The site on this RidA family protein from Chlorobiaceae posed a problem of mixed chemistry: its helices placed aromatic and aliphatic side chains right beside acids and bases. An antibody Fv had to cover nonpolar surface without burying charges unpaired. All structures and binding changes described here were predicted by computation, and none was observed experimentally.

Target sequence: MSKKFDVKEQARDILEENLDMEAVIYLGRISEEMEQIFISNPDPSFADVQRIVNEYFTTDGRPAAFIEDWLRTADEHTRSRGLDETERPRAILSDLGVFRFMWFLKERGLTEEQINIVLTGAVQQATGQQGE

Starting Fv: VH: EVQLQESGPSLVKPSQTLSLTCSVTGDSLSYFAWSWIRKFPGNKLEYMGYIWILDLTYYHPSLKSRISITRDTSKNQYYLQLNSVTTEDTATYYCARFPLGYWGQGTSVTVSS VL: DIVLTQSPATLSVTPGDSVSLSCRASQSVSNYLHWYQQKSHESPRLLIKYASTLESGIPSRFSGSGSGTDFTLSINSVETEDFGMYFCQQSNKGPLTFGGGTKLEIK

Predicted structure:
């Protein structure tokens, strides 16, 4: 019988139903860019995070105040989760990747529920966590 | 300028679900995290939880079994649902942008028969 | 859970006095300690963030100091609009917690 709830299969179906080839290619670019960031920064410091996040949002035209608020939010989220100081920088970069995917999917007209299914499966698979 | 405004019922019966709405102007819900905080009679404050990117949520452990925070970014609104309320849930409820700074005016909720 | 203990519970002063309010954490919160003011029938207002950084728009008579477990909010020359409740809050570790508050009242 079919699985009762399989986030990866639901995510694939949503993507196939809603995205053309160009959009799929662009998601692949985001994925490749984030992978390269992690390869280049295997044990990132907070300074590495600041540089990477600033580069992204500055290219996206965001003011310094926005970037500071975003970084503060992401940092404090890692503390709410109880992550230690060795875990926090990488977690913030992961959140940047999630934000990039979420924003692109939203621009393509996916609903928040569809985006949540698509991206929650990827986060669960990568971290093994439920978002606490 | 970021502004937050709570709305919802001021009176809820025990065992029912408390449902509140926060309407946000001057900022997009998609960029930041958004929280609910409550103040009990006697001036005790409790950080109930927040919703972040991907609808990732953080809930106070004591509320985890009965709280839900959701959002609708097309309306720029986010919501609190608190199930199975008792008189101990009587409080003023605030919405606020996580982690600091921007608070709504608060809405008083009484749980009573 | 990190418990924040504020003292004194009530502080009665005359306008013009200088005062200090204490917040002690049960374990280190680094500098992730914030101070709020709440007047009757108003929402909390952020005064000091990250132990010592004055929030934009807050009068310079307010200042914060400390790190780790012991924190102080100072008000130099209290004004009549300063009376009300003061809360500390930590954001270093979940669950996020508030202190019990200090009531600043007119003598």
């Amino acid at each position: 019988m079919s699985k009762k709830f399989d986030v990866k299969e639901q995510a694939r179906d949503i993507l196939e139903e809603n995205l053309d080839m160009e959009a799929v290619i662009y998601l692949g670019r985001i994925s490749e860019e984030m992978e390269q960031i992690f390869i280049s920064n295997p044990d990132p410091s907070f300074a590495d995070v600041q540089r990477i996040v600033n580069e992204y949002f500055t290219t996206d035209g965001r003011p310094a105040a926005f970037i500071e608020d975003w970084l503060r939010t992401a940092d404090e989220h890692t503390r709410s989760r109880g992550l230690d100081e060795t875990e926090r920088p990488r977690a913030i970069l992961s959140d940047l990747g999630v934000f990039r995917f979420m924003w692109f999917l939203k621009e393509r007209g996916l609903t928040e529920e569809q985006i949540n299914i698509v991206l929650t499966g990827a986060v669960q698979q990568a971290t093994g966590q439920q978002g606490e | 300028e970021v502004q937050l405004q709570e709305s919802g019922p001021s009176l809820v019966k025990p065992s029912q679900t408390l449902s509140l709405t926060c309407s946000v102007t001057g900022d997009s819900l998609s960029y930041f995290a958004w929280s609910w905080i409550r103040k009990f009679p006697g001036n005790k404050l409790e950080y109930m939880g927040y919703i972040w990117i991907l609808d990732l949520t953080y809930y106070h452990p004591s509320l985890k079994s009965r709280i839900s925070i959701t959002r609708d970014t097309s309306k720029n609104q986010y919501y609190l649902q608190l199930n199975s309320v008792t008189t101990e849930d009587t409080a003023t409820y605030y919405c606020a942008r996580f982690p600091l700074g921007y608070w709504g005016q608060g809405t008083s909720v009484t749980v009573s028969s | 859970d990190i418990v924040l203990t504020q003292s004194p519970a009530t502080l009665s002063v005359t306008p013009g006095d200088s005062v200090s309010l204490s917040c002690r954490a049960s374990q280190s919160v680094s500098n992730y300690l914030h101070w709020y003011q709440q007047k009757s029938h108003e929402s909390p207002r952020l005064l000091i963030k990250y132990a010592s950084t004055l929030e934009s728009g807050i009068p310079s008579r307010f200042s914060g100091s400390g790190s780790g477990t012991d924190f102080t909010l100072s008000i130099n020359s209290v004004e009549t609009e300063d009376f009300g409740m003061y809360f500390c809050q930590q954001s270093n570790k979940g669950p996020l917690t508030f202190g019990g508050g200090t009531k600043l009242e007119i003598k």

Residues are numbered sequentially along each chain, not by an antibody scheme. Binder residues are marked heavy or light, and all others belong to the target. Each mutant was compared with its parent, the best design up to then.

The first mutant combined heavy Tyr50Arg and heavy Phe98Trp. Heavy Tyr50 had packed against and hydrogen-bonded to His77 and Ser80, while heavy Phe98 lay on Thr73 and Glu76. Predicted affinity fell sharply, and no reliable pose emerged. Losing the tyrosine's contacts or crowding the helix with an indole could each have been responsible.

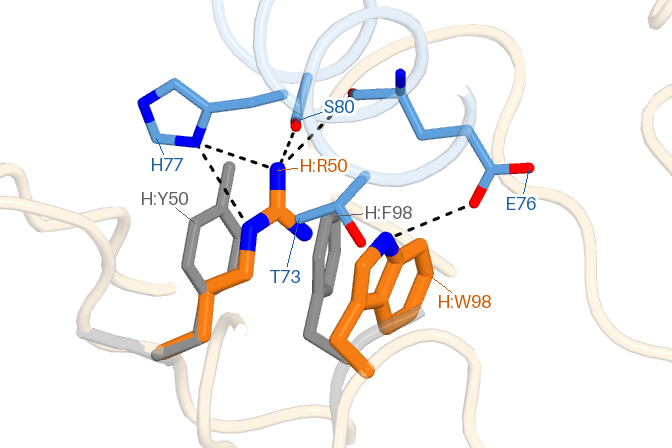
Heavy Phe98Trp and Tyr50Arg near Thr73, Glu76, His77 and Ser80, with old side chains gray, new ones orange and target residues blue. Each close-up shows one of several predicted models, with close polar atoms joined by dashes; only those that persist from model to model count as bonds in the text.

Heavy Tyr58Met and heavy Arg97His replaced a ring resting on Ser80 and an arginine salt-bridged to Asp69, respectively. This mutant was expected to be a much weaker binder, and its placement was uncertain. Histidine, shorter and mostly neutral, would probably not sustain the salt bridge, though the methionine may also have contributed.

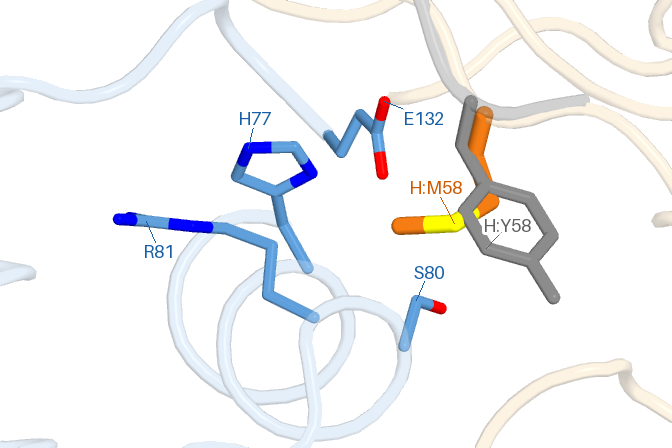
Heavy Tyr58Met, overlaid on the parent's pose, near His77, Ser80, Arg81 and Glu132.

Next came heavy Ser28Ala, at a position without steady target contact, and heavy Trp52Tyr, where the indole had packed on Trp70, Thr73 and His77. Predicted affinity increased, and this became the parent. Heavy Tyr52 kept Thr73 and His77 and gave up Trp70, but now packed against and hydrogen-bonded to Asp95. Heavy Ala28 only grazed Lys106, and light Lys49 gained a salt bridge to Glu68. A phenol plausibly suited this spot by offering a ring to the helix and a hydroxyl to the acid.

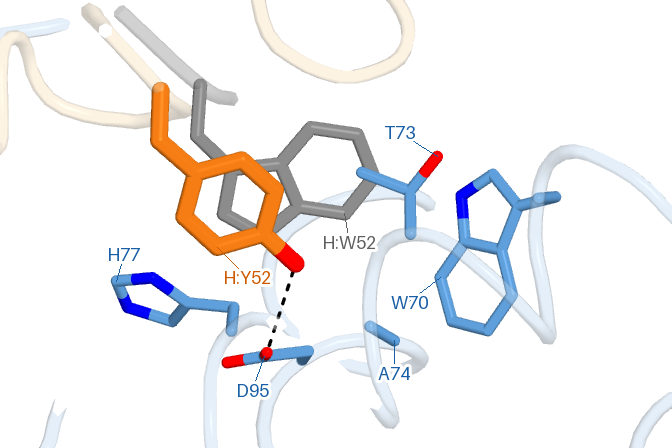
Heavy Trp52Tyr among Trp70, Thr73, Ala74, His77 and Asp95.

Heavy Tyr52Glu and heavy Tyr58Asp put acids in place of that tyrosine and the one on Ser80. The mutant ranked far worse and could not be placed with confidence. Both rings were gone, and a carboxylate at heavy 52 would likely have been repelled by Asp95.

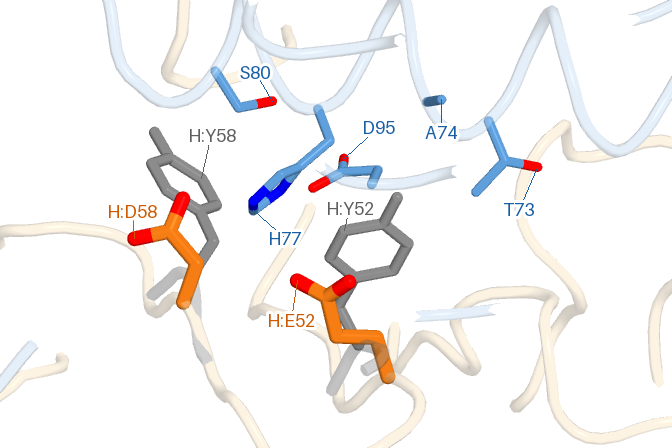
Heavy Tyr52Glu and Tyr58Asp, overlaid on the parent's pose, near Thr73, Ala74, His77, Ser80 and Asp95.

Heavy Ile53Leu altered a residue touching Asp95 and Val98, while heavy Phe98Leu removed the ring on Thr73 and Glu76. Predicted affinity was essentially unchanged, so the parent stayed. Heavy Leu53 additionally reached Met102. Heavy Leu98 lost the packing but kept a backbone hydrogen bond to Thr73, and the light Lys49 salt bridge disappeared. Gains and losses may have cancelled.

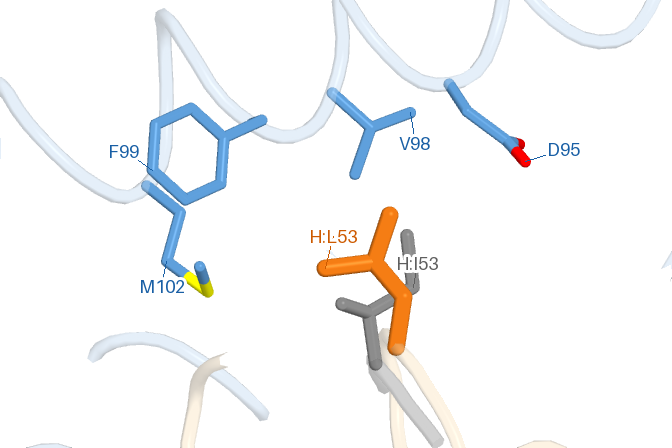
Heavy Ile53Leu beside Asp95, Val98, Phe99 and Met102.

Heavy Ala33Lys and light Gly94Asp introduced charges where tiny residues had brushed the target, the alanine at Thr73 and the glycine at Arg79 and Ser80. The pair was expected to reduce affinity greatly, and gave no dependable pose. Either position may have lacked room for a larger, charged group.

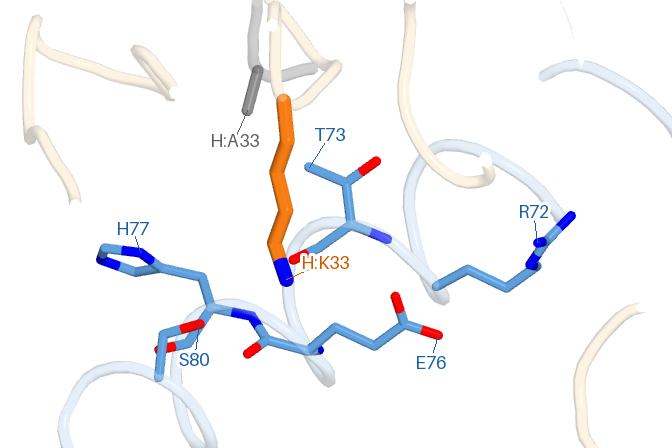
Heavy Ala33Lys, overlaid on the parent's pose, near Arg72, Thr73, Glu76, His77 and Ser80.

Heavy Tyr52Asn with heavy Phe98Glu exchanged both rings on Thr73 for polar side chains. Predicted affinity decreased steeply, with no trustworthy model of the complex. Asparagine was probably too short to span His77 and Asp95, and the glutamate risked repulsion from Glu76.

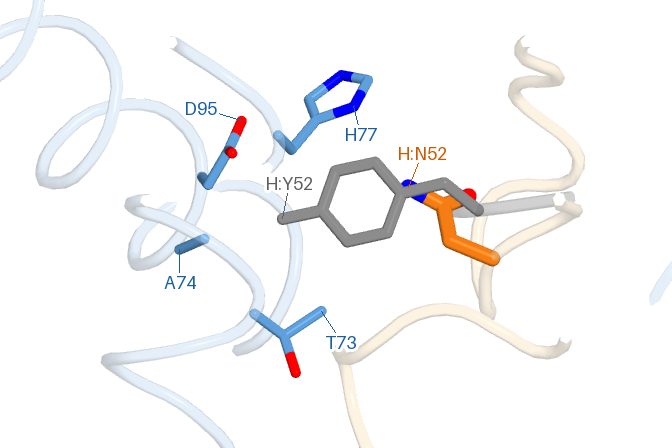
Heavy Tyr52Asn, overlaid on the parent's pose, near Thr73, Ala74, His77 and Asp95.

Heavy Tyr52Trp alone restored the original indole in place of the phenol bonded to Asp95. It ranked far worse, and the pose became uncertain. This supported tyrosine, rather than heavy Ala28 by itself, as the source of the earlier gain. The contacts did not explain so severe a drop, since the starting design had docked with tryptophan here.

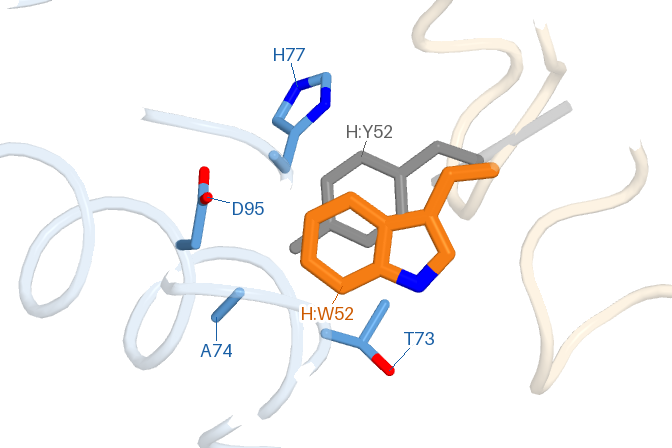
Heavy Tyr52Trp near Thr73, Ala74, His77 and Asp95.

Heavy Ile53Met, also made alone, revisited the residue on Asp95 and Val98. Predicted affinity rose, and the substitution was carried forward. Methionine held both contacts and extended to Phe99 and Met102, although the salt bridge from light Lys49 to Glu68 was lost. Its long, flexible side chain probably fitted this hydrophobic patch better than branched isoleucine.

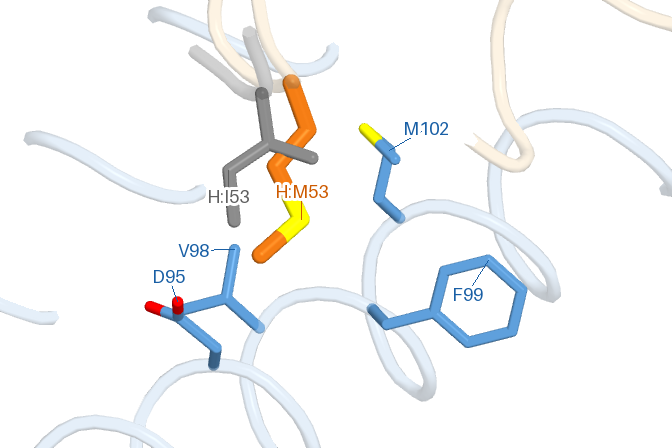
Heavy Ile53Met beside Asp95, Val98, Phe99 and Met102.

Heavy Phe32Thr shrank a side chain that had packed against Phe66, Asp69 and Trp70. The mutant was expected to be a far weaker binder. Threonine made no steady contact, heavy Tyr31 let go of Arg62, and heavy Tyr52 no longer packed on Asp95. The phenyl ring appeared to steady its neighbors as well as cover the target's aromatics.

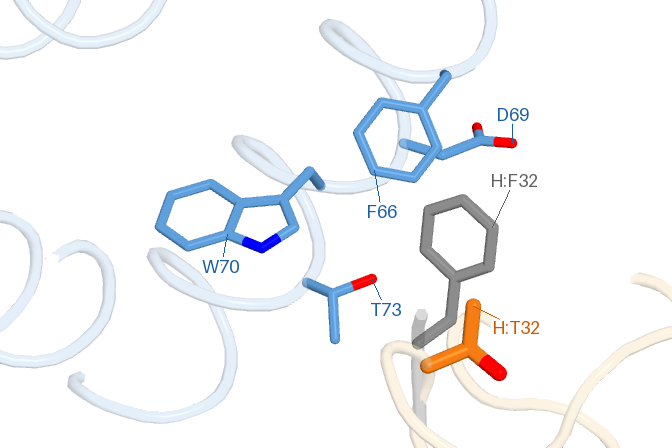
Heavy Phe32Thr facing Phe66, Asp69, Trp70 and Thr73.

Heavy Phe32Ser replaced the same ring with a still smaller residue. Predicted affinity again fell far below the parent's, this time without a credible pose. Evidently neither small hydroxyl side chain could fill the space against Phe66 and Trp70.

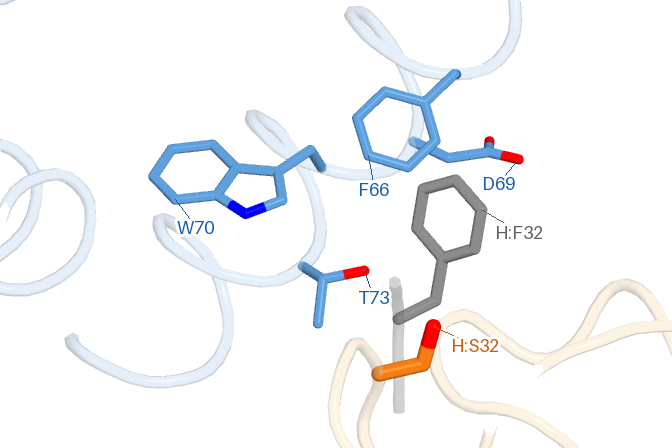
Heavy Phe32Ser facing Phe66, Asp69, Trp70 and Thr73.

Heavy Ser30Leu enlarged a residue lying on Lys106, and heavy Phe98Ser trimmed the one on Thr73 and Glu76. Together they were expected to enhance affinity, and both entered the parent. Heavy Leu30 packed on Met102 as well as Lys106, whereas heavy Ser98 made only glancing contact. Heavy Phe32 gained Thr73, and light Lys49 paired with Glu68 again. Added hydrophobic coverage or relief of crowding could explain the gain, but neither substitution was tested alone.

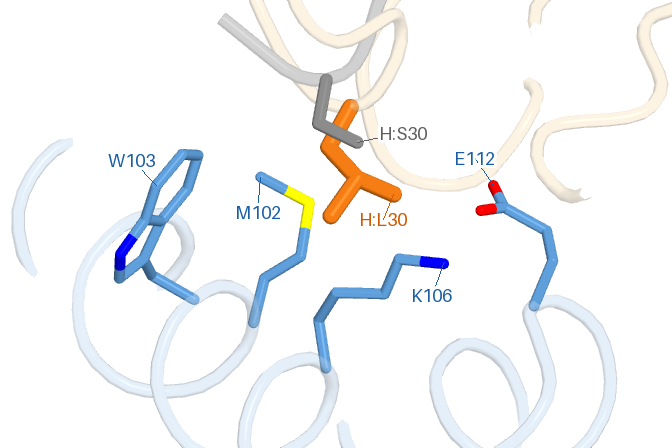
Heavy Ser30Leu near Met102, Trp103, Lys106 and Glu112.

Heavy Tyr58Phe removed the hydroxyl from the ring on Ser80, and light Ser91Gln lengthened a residue sitting against Glu76. The mutant ranked much worse. The pose shifted, bringing heavy Phe58 onto Met21 and light Gln91 onto Ile25, and heavy Asp55 lost a hydrogen bond to Asn116. Glutamine may have been too large for its slot, though the missing hydroxyl could not be excluded.

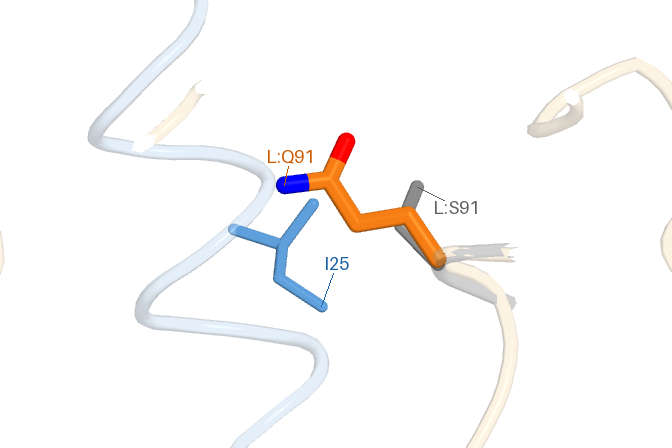
Light Ser91Gln near Ile25, with the parent overlaid on the mutant's pose.

Heavy Leu54Tyr and light Asn92Phe installed aromatics where leucine had packed on Val98 and Leu119 and asparagine had hydrogen-bonded to Arg79. Predicted affinity decreased greatly, and no pose was convincing. Tyrosine may have overfilled an aliphatic patch, while phenylalanine offered arginine no side-chain acceptor.

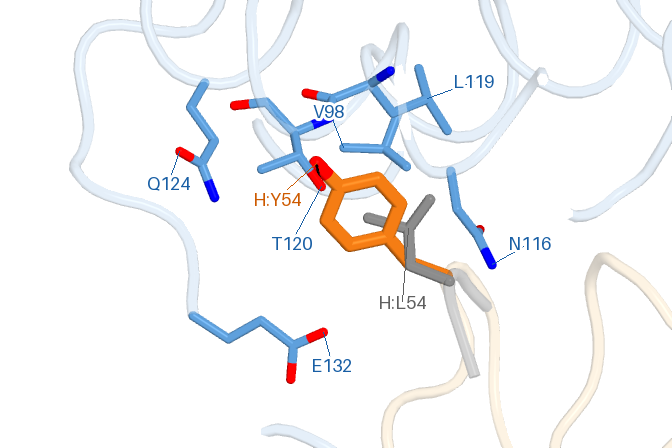
Heavy Leu54Tyr near Val98, Asn116, Leu119, Thr120, Gln124 and Glu132.

Heavy Tyr31Met and light Tyr32Glu replaced a tyrosine then touching Phe99 and another that packed on and hydrogen-bonded to Arg79. This mutant was expected to be a stronger binder, and both substitutions were kept. Heavy Met31 settled against Phe66 and Trp103, and light Glu32 formed a salt bridge with Arg79 despite sitting close to Asp75. Flexible packing among aromatics and charge pairing were both plausible gains, with their shares unresolved.

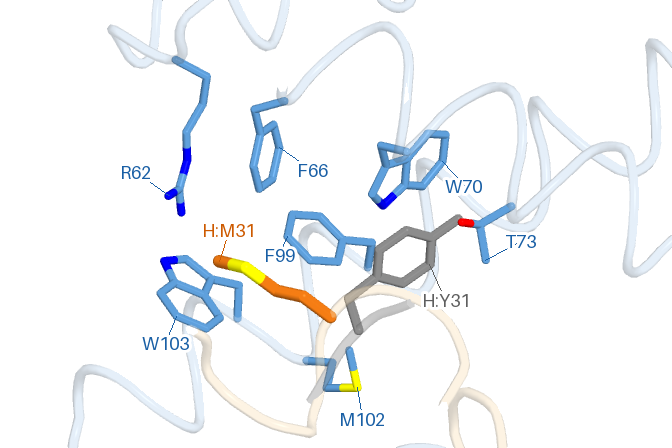
Heavy Tyr31Met amid Arg62, Phe66, Trp70, Thr73, Phe99, Met102 and Trp103.

That mutant was the best overall, ranking far better than the start with a confidently predicted interface. It carried heavy Ser28Ala, Ser30Leu, Tyr31Met, Trp52Tyr, Ile53Met and Phe98Ser, plus light Tyr32Glu.

Final Fv: VH: EVQLQESGPSLVKPSQTLSLTCSVTGDALLMFAWSWIRKFPGNKLEYMGYIYMLDLTYYHPSLKSRISITRDTSKNQYYLQLNSVTTEDTATYYCARSPLGYWGQGTSVTVSS VL: DIVLTQSPATLSVTPGDSVSLSCRASQSVSNELHWYQQKSHESPRLLIKYASTLESGIPSRFSGSGSGTDFTLSINSVETEDFGMYFCQQSNKGPLTFGGGTKLEIK

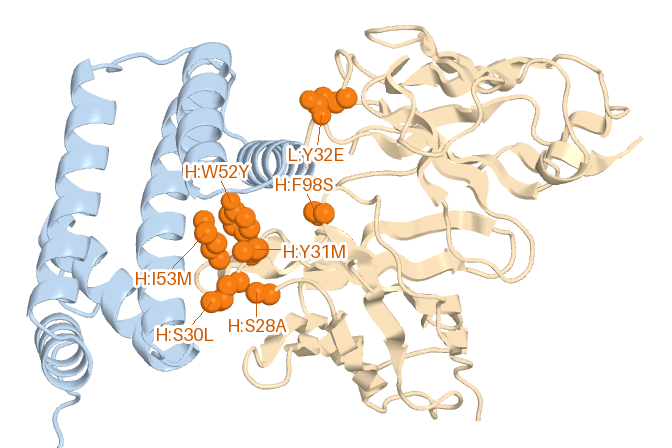
The final complex, with the target pale blue, the binder pale orange and side chains that differ from the start as orange spheres.

The predictions favored a hydrophobic center supplied by heavy CDR1 and CDR2. The clearest preferences, each isolated by a single substitution, were heavy Phe32 against Phe66 and Trp70, heavy Tyr52 linking Thr73 and His77 to Asp95, and heavy Met53 across Val98, Phe99 and Met102. Nonpolar, non-aromatic side chains at heavy 30, 31 and 54 extended this coverage, while heavy 98 needed no ring.

Around that center, the favored design matched polar groups: heavy Arg97 with Asp69, heavy Tyr50 with His77 and Ser80, and light Glu32 and Asn92 with Arg79. The predictions argued against small polar residues at heavy 32 and against replacing heavy Tyr52. Less certainly, because the evidence came from paired substitutions, they disfavored acids facing Asp95 or Glu76, replacing heavy Tyr58, and extra bulk at heavy 33 and 54 or light 91 and 94.